Interviewer: A tryptophan sits in a loop at this site on a DUF2489 domain-containing protein from Gammaproteobacteria, and the binder facing it is a nanobody.

The target sequence: MPYVPAPVIEKLYAFETMSLEQEKIAACEHAKALLNNNSLFIDRVTELSYIGNRIYGQCWETEFHVFGLIASEADHLPLEKVRPLCSKGFLEKSDKEVSELIDFYSQDVENACKAILSKFSNV

The starting nanobody: ELQLVESGGGLVQAGGSLTVSCAASGRTLRKFQMGWSRQAPGKERELVAGIFGRDFAGYADSVKGRFTISRDNAKNTLYLQMNSLKPEDTAMYYCAASGPSSDSSSGGRYVRYWGQGTQVTVSG

Designer: Every structure and binding outcome here is a computed prediction, with no assay behind it. Numbering runs sequentially along each chain, not by an antibody scheme. Each variant is built on, and compared with, the best design so far, called the reference.

Interviewer: Before I order Ser98 to Met, does it hurt binding?

Designer: Yes, predicted binding suffers. In CDR3, Ser98 rests against that tryptophan, the target's Trp60, and hydrogen-bonds to its His65. The variant cannot be placed reliably, but methionine probably forfeits the bond and needs more room.

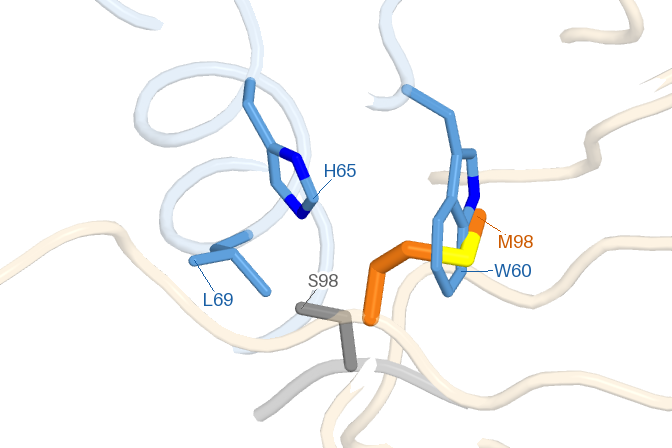
Ser98 to Met, overlaid on the earlier pose, with the old side chain gray, the new one orange, and target Trp60, His65 and Leu69 blue. These views use one predicted model apiece and draw its polar contacts as dashes; a bond that most other predictions lack is treated as absent in the text.

Interviewer: Is Tyr110 to Pro a gain, a loss or neutral?

Designer: A large predicted loss. This CDR3 tyrosine lies against target His65 and Leu69. No dependable pose emerges with proline, which removes the aromatic ring and may also distort the loop.

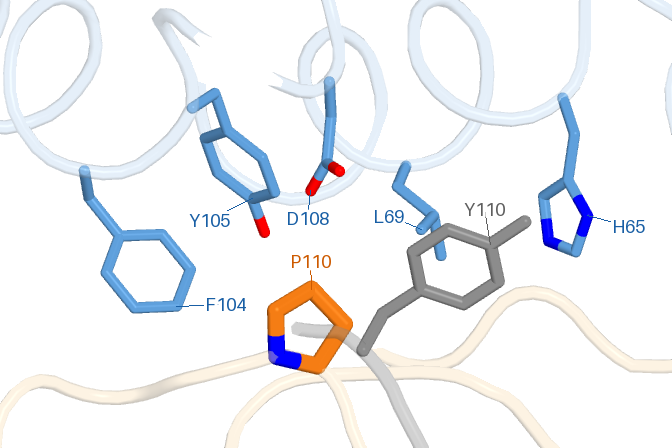
Tyr110 to Pro, with target His65, Leu69 and Tyr105.

Interviewer: Is Gln33 to Leu a neutral edit?

Designer: No, it is predicted to help, and becomes the reference. In CDR1, glutamine touches target Trp60, Gly68 and Leu69 and hydrogen-bonds to His65. Leucine trades that bond for packing while keeping the other neighbours, suggesting this patch prefers a nonpolar partner. The binder's Phe32 also gains a backbone hydrogen bond to target Ser72.

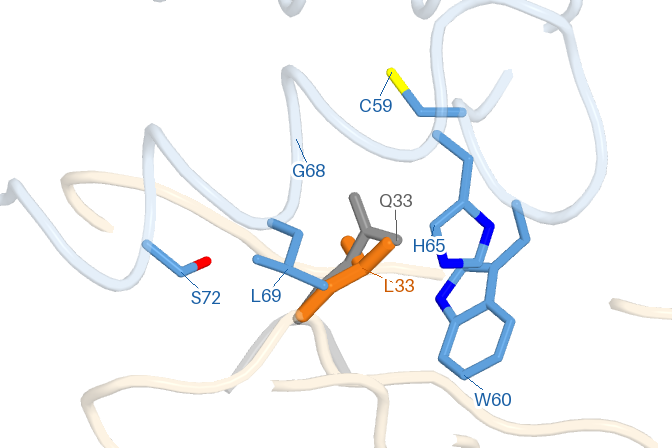
Gln33 to Leu, with target Trp60, His65, Gly68 and Leu69.

Interviewer: How does Arg30 to Asn compare with the reference?

Designer: It matches closely in predicted affinity, so arginine stays. This CDR1 arginine forms a salt bridge with target Asp75, whereas asparagine only grazes Asp75 and Ser72. That bridge appears dispensable.

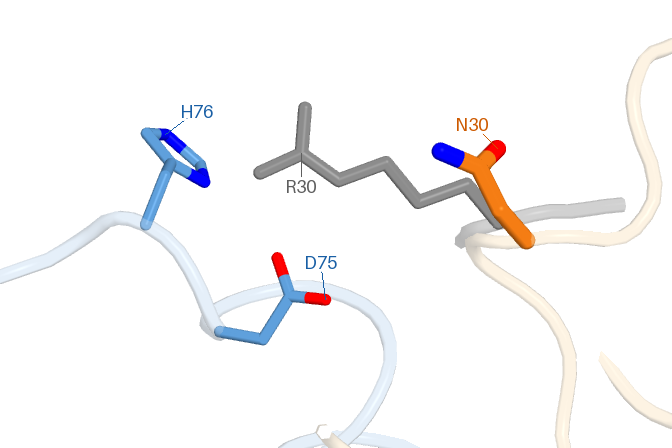
Arg30 to Asn, with target Asp75 and His76.

Interviewer: Does Arg109 to Ser hurt binding?

Designer: No, it helps in the prediction and is carried forward. The CDR3 arginine merely brushes target Phe104 and Asp108. Serine nestles against the target's Phe104 and Tyr105, hydrogen-bonding to Asp108 and the Phe104 backbone. A short polar side chain seems to fit where a long one cannot.

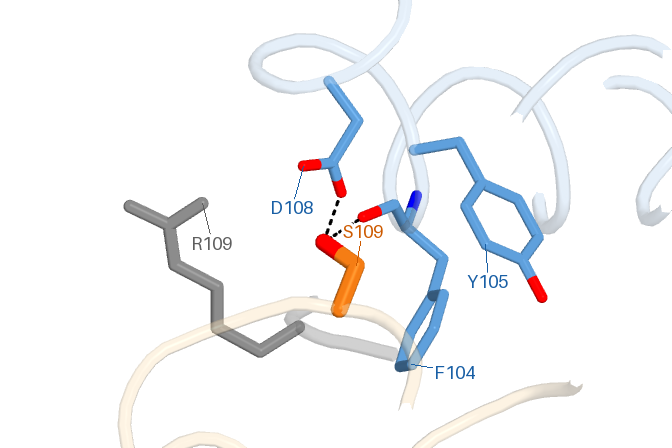
Arg109 to Ser, with target Phe104, Tyr105 and Asp108.

Interviewer: How would you label Lys31 to Asp?

Designer: A large loss in computed binding. From CDR1, lysine pairs with target Asp75, lies along Glu73, and hydrogen-bonds to His76 and the Glu73 backbone. Aspartate loses these contacts and puts a negative charge beside Glu73, which probably repels it.

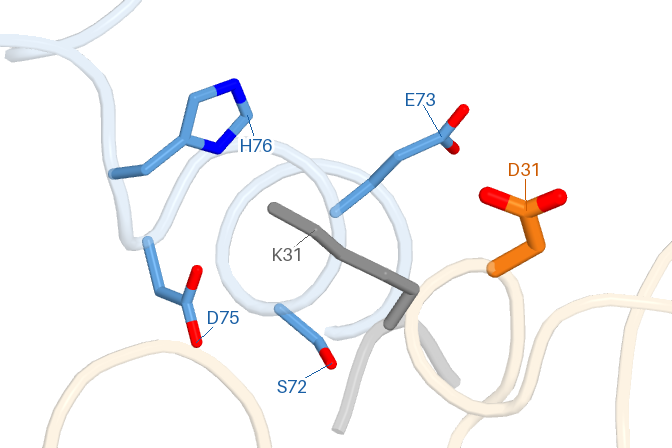
Lys31 to Asp, with target Glu73, Asp75 and His76.

Interviewer: Are Arg30 to Tyr, Lys31 to Gly, Leu33 to Phe and Gly58 to Leu neutral together?

Designer: No, they are predicted to be very detrimental, and give no trustworthy pose. They remove the CDR1 charges facing target Asp75, enlarge the residue against Trp60, and add bulk where CDR2 skims the target's Asn53, Gly57 and Gln58. No single edit can be blamed.

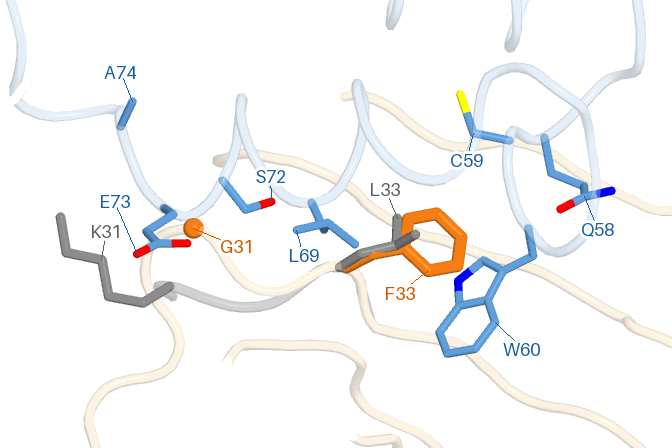
Leu33 to Phe and Lys31 to Gly, overlaid on the earlier pose, with target Trp60, Leu69 and Glu73.

Interviewer: Where does Phe32 to His stand against the reference?

Designer: It falls short in predicted affinity. Both residues make the same backbone hydrogen bond from CDR1 to target Ser72, so the contacts do not explain the drop.

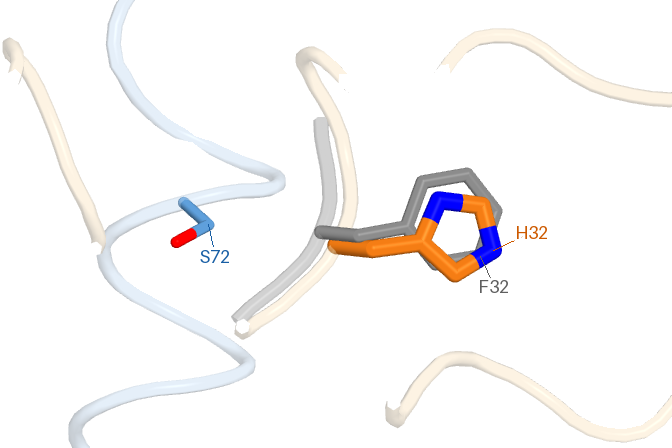
Phe32 to His, with target Ser72.

Interviewer: Would Phe56 to Asn cost me binding?

Designer: No, modelled binding improves, making this the reference. The CDR2 phenylalanine leans on target Tyr50 and Asn53, while asparagine keeps only Tyr50. Elsewhere the binder's Ser98 gains packing against target His65, but other contacts go, leaving the cause unclear.

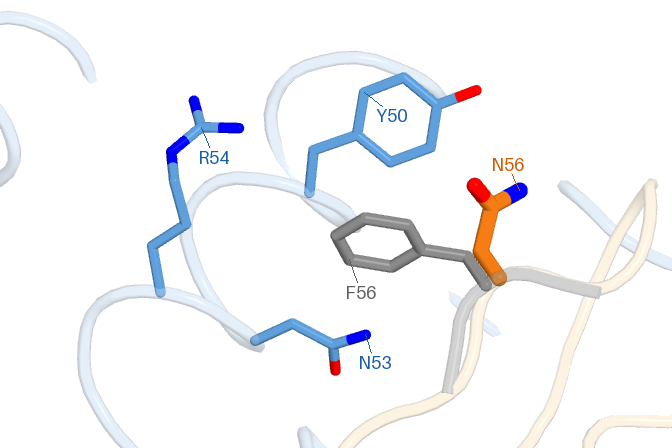
Phe56 to Asn, with target Tyr50 and Asn53.

Interviewer: Gain, loss or neutral for Gly53 to Lys?

Designer: A predicted loss. The CDR2 backbone still bonds to target Ser72, and lysine adds contacts with the target's Thr46, Ala71 and Asp75, including a hydrogen bond to Thr46. These do not account for a loss; perhaps the loop needs glycine's backbone freedom.

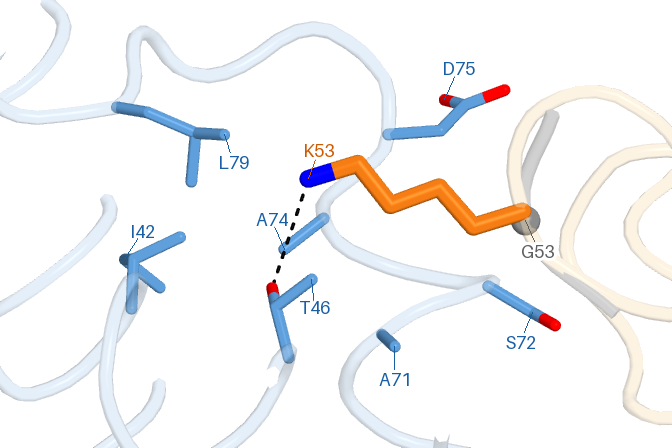
Gly53 to Lys, with target Thr46, Ala71, Ser72 and Asp75.

Interviewer: Is Phe52 to Leu neutral for binding?

Designer: No, it is computed to be strongly detrimental. This CDR2 ring meets target Ser49, Tyr50, Asn53, Gly68 and Ala71. Leucine keeps all but Ala71, and the binder's Phe32 loses its bond to target Ser72. Those modest shifts hardly explain so large a drop.

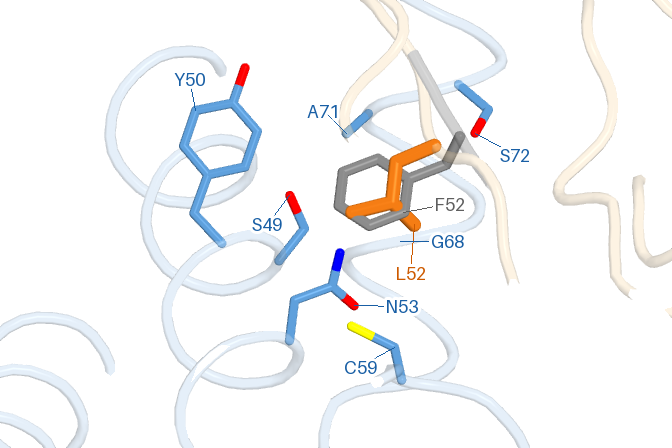
Phe52 to Leu, with target Ser49, Tyr50, Asn53, Gly68 and Ala71.

Interviewer: How does Ser104 to Arg compare?

Designer: Its predicted affinity falls far short of the reference. The CDR3 serine has no lasting contact, while arginine reaches the target's Phe104 and forms a salt bridge with its Asp108. However, the binder's Ser98, Pro100 and Tyr110 each lose some packing, so arginine may unsettle the loop in this setting.

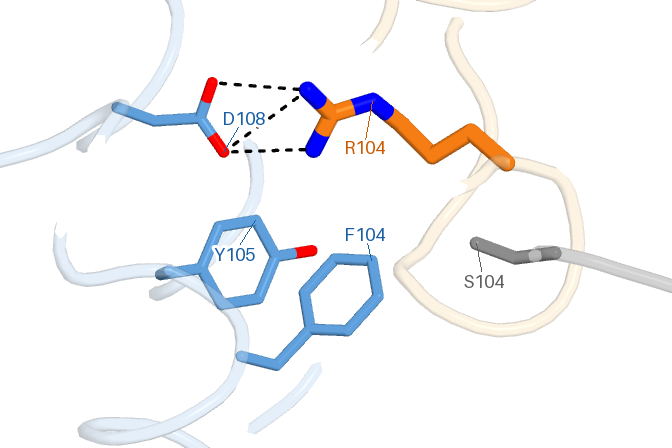
Ser104 to Arg, with target Phe104, Tyr105 and Asp108.

Interviewer: Does combining Phe52 to Ala, Ser101 to Asn, Ser104 to Arg and Arg112 to Thr hurt?

Designer: No, predicted binding improves, and all four are carried forward. Ala52 retains only target Gly68. In CDR3, position 101 still has no stable partner, and Arg104 touches target Phe104 while pairing with Glu73 this time. Thr112 gives up arginine's salt bridge with target Glu61 and rests on Trp60. Arg104 is harmful alone, so context seems to matter, but no edit can take individual credit.

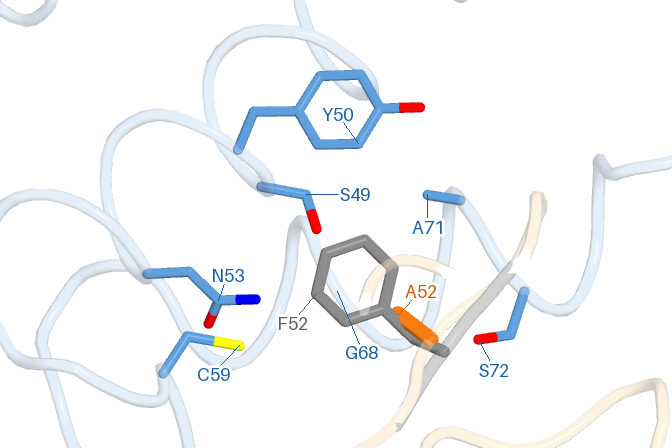
Phe52 to Ala, with target Ser49, Tyr50, Asn53 and Gly68.

Interviewer: What label does Arg104 to Gln get?

Designer: Neutral in the prediction, so arginine remains. Glutamine holds neither the bridge to target Glu73 nor the contact with target Phe104, which suggests they add little overall.

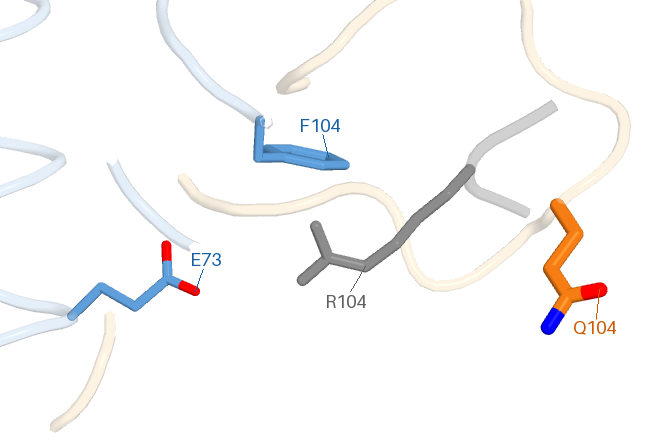
Arg104 to Gln, with target Glu73 and Phe104.

Interviewer: Is a variant with Gly53 to Ser, Ser98 to Tyr, Ser105 to Asp and Val111 to Pro neutral?

Designer: No, expected binding is far weaker, and the pose is uncertain. In the reference, CDR3's Ser105 and Val111 make no consistent contact, Gly53 bonds to target Ser72, and Ser98 sits by target Trp60 and His65. Crowding by tyrosine would fit the methionine result, though the edits cannot be separated.

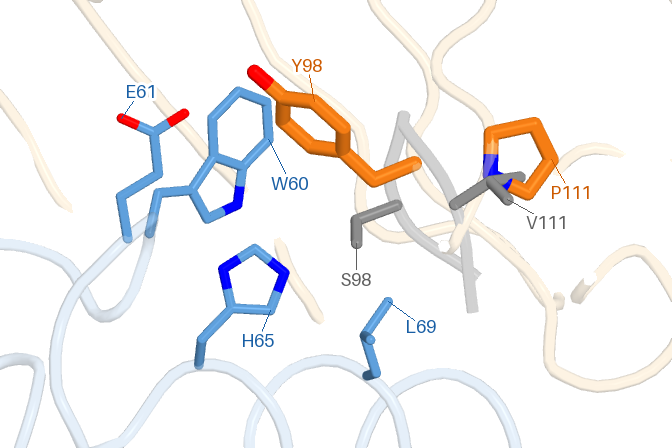
Ser98 to Tyr and Val111 to Pro, with target Trp60, Glu61, His65 and Leu69.

Interviewer: How does Ala96 to Phe fare against the reference?

Designer: It falls far below it in modelled affinity. Both CDR3 residues touch target Trp60, but with phenylalanine the binder's Met34 loses its backbone hydrogen bond to Trp60, and its Leu33 leaves target Cys59. The larger ring probably disturbs how this target loop is seated.

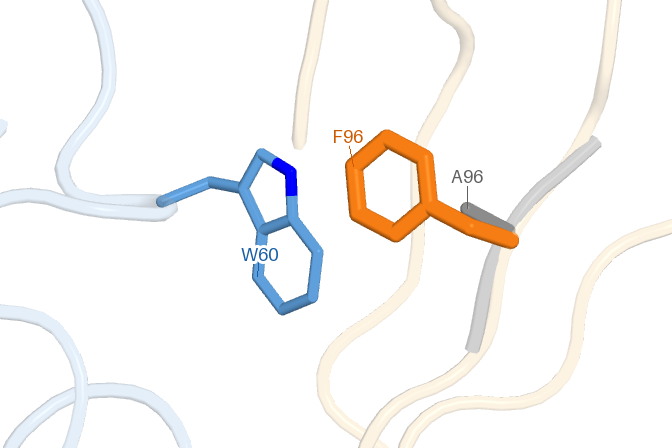
Ala96 to Phe, with the old binder overlaid on the new pose beside target Trp60.

Interviewer: Which design comes out best overall?

Designer: The one carrying Leu33, Ala52, Asn56, Asn101, Arg104, Ser109 and Thr112. It is predicted to bind far better than the start, with a confidently modelled interface.

Its sequence: ELQLVESGGGLVQAGGSLTVSCAASGRTLRKFLMGWSRQAPGKERELVAGIAGRDNAGYADSVKGRFTISRDNAKNTLYLQMNSLKPEDTAMYYCAASGPNSDRSSGGSYVTYWGQGTQVTVSG

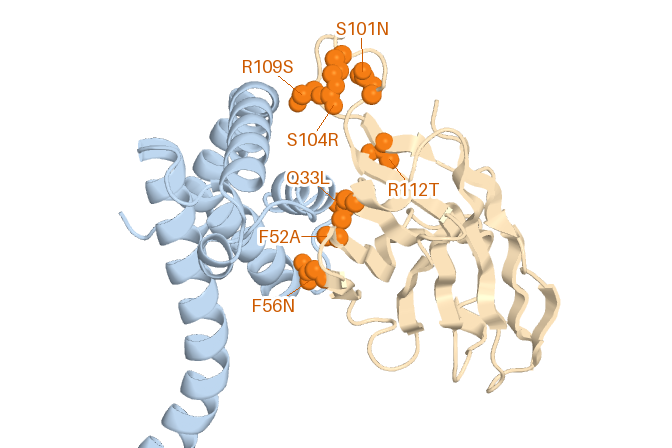
The whole final complex, with the target pale blue, the binder pale orange, and side chains that differ from the start as orange spheres.

Interviewer: What does this target want from a binder?

Designer: Around the target's Trp60, His65 and Leu69, the predictions favor nonpolar leucine at binder position 33, small residues at 96 and 98, and tyrosine at 110. They favor positive Lys31 facing the target's acidic Glu73 and Asp75, and short, polar Ser109 by its Phe104 and Asp108. In the binder they also prefer Phe32, Gly53 and Asn56, which in the final model hydrogen-bonds to target Ser49 and Asn53.

They disfavor bulk at binder positions 53, 96 and 98, negative charge at 31, and proline at 110. Ala52, Asn101, Arg104 and Thr112 are supported only as a group, while the salt bridges from Arg30 and Arg104 each look optional.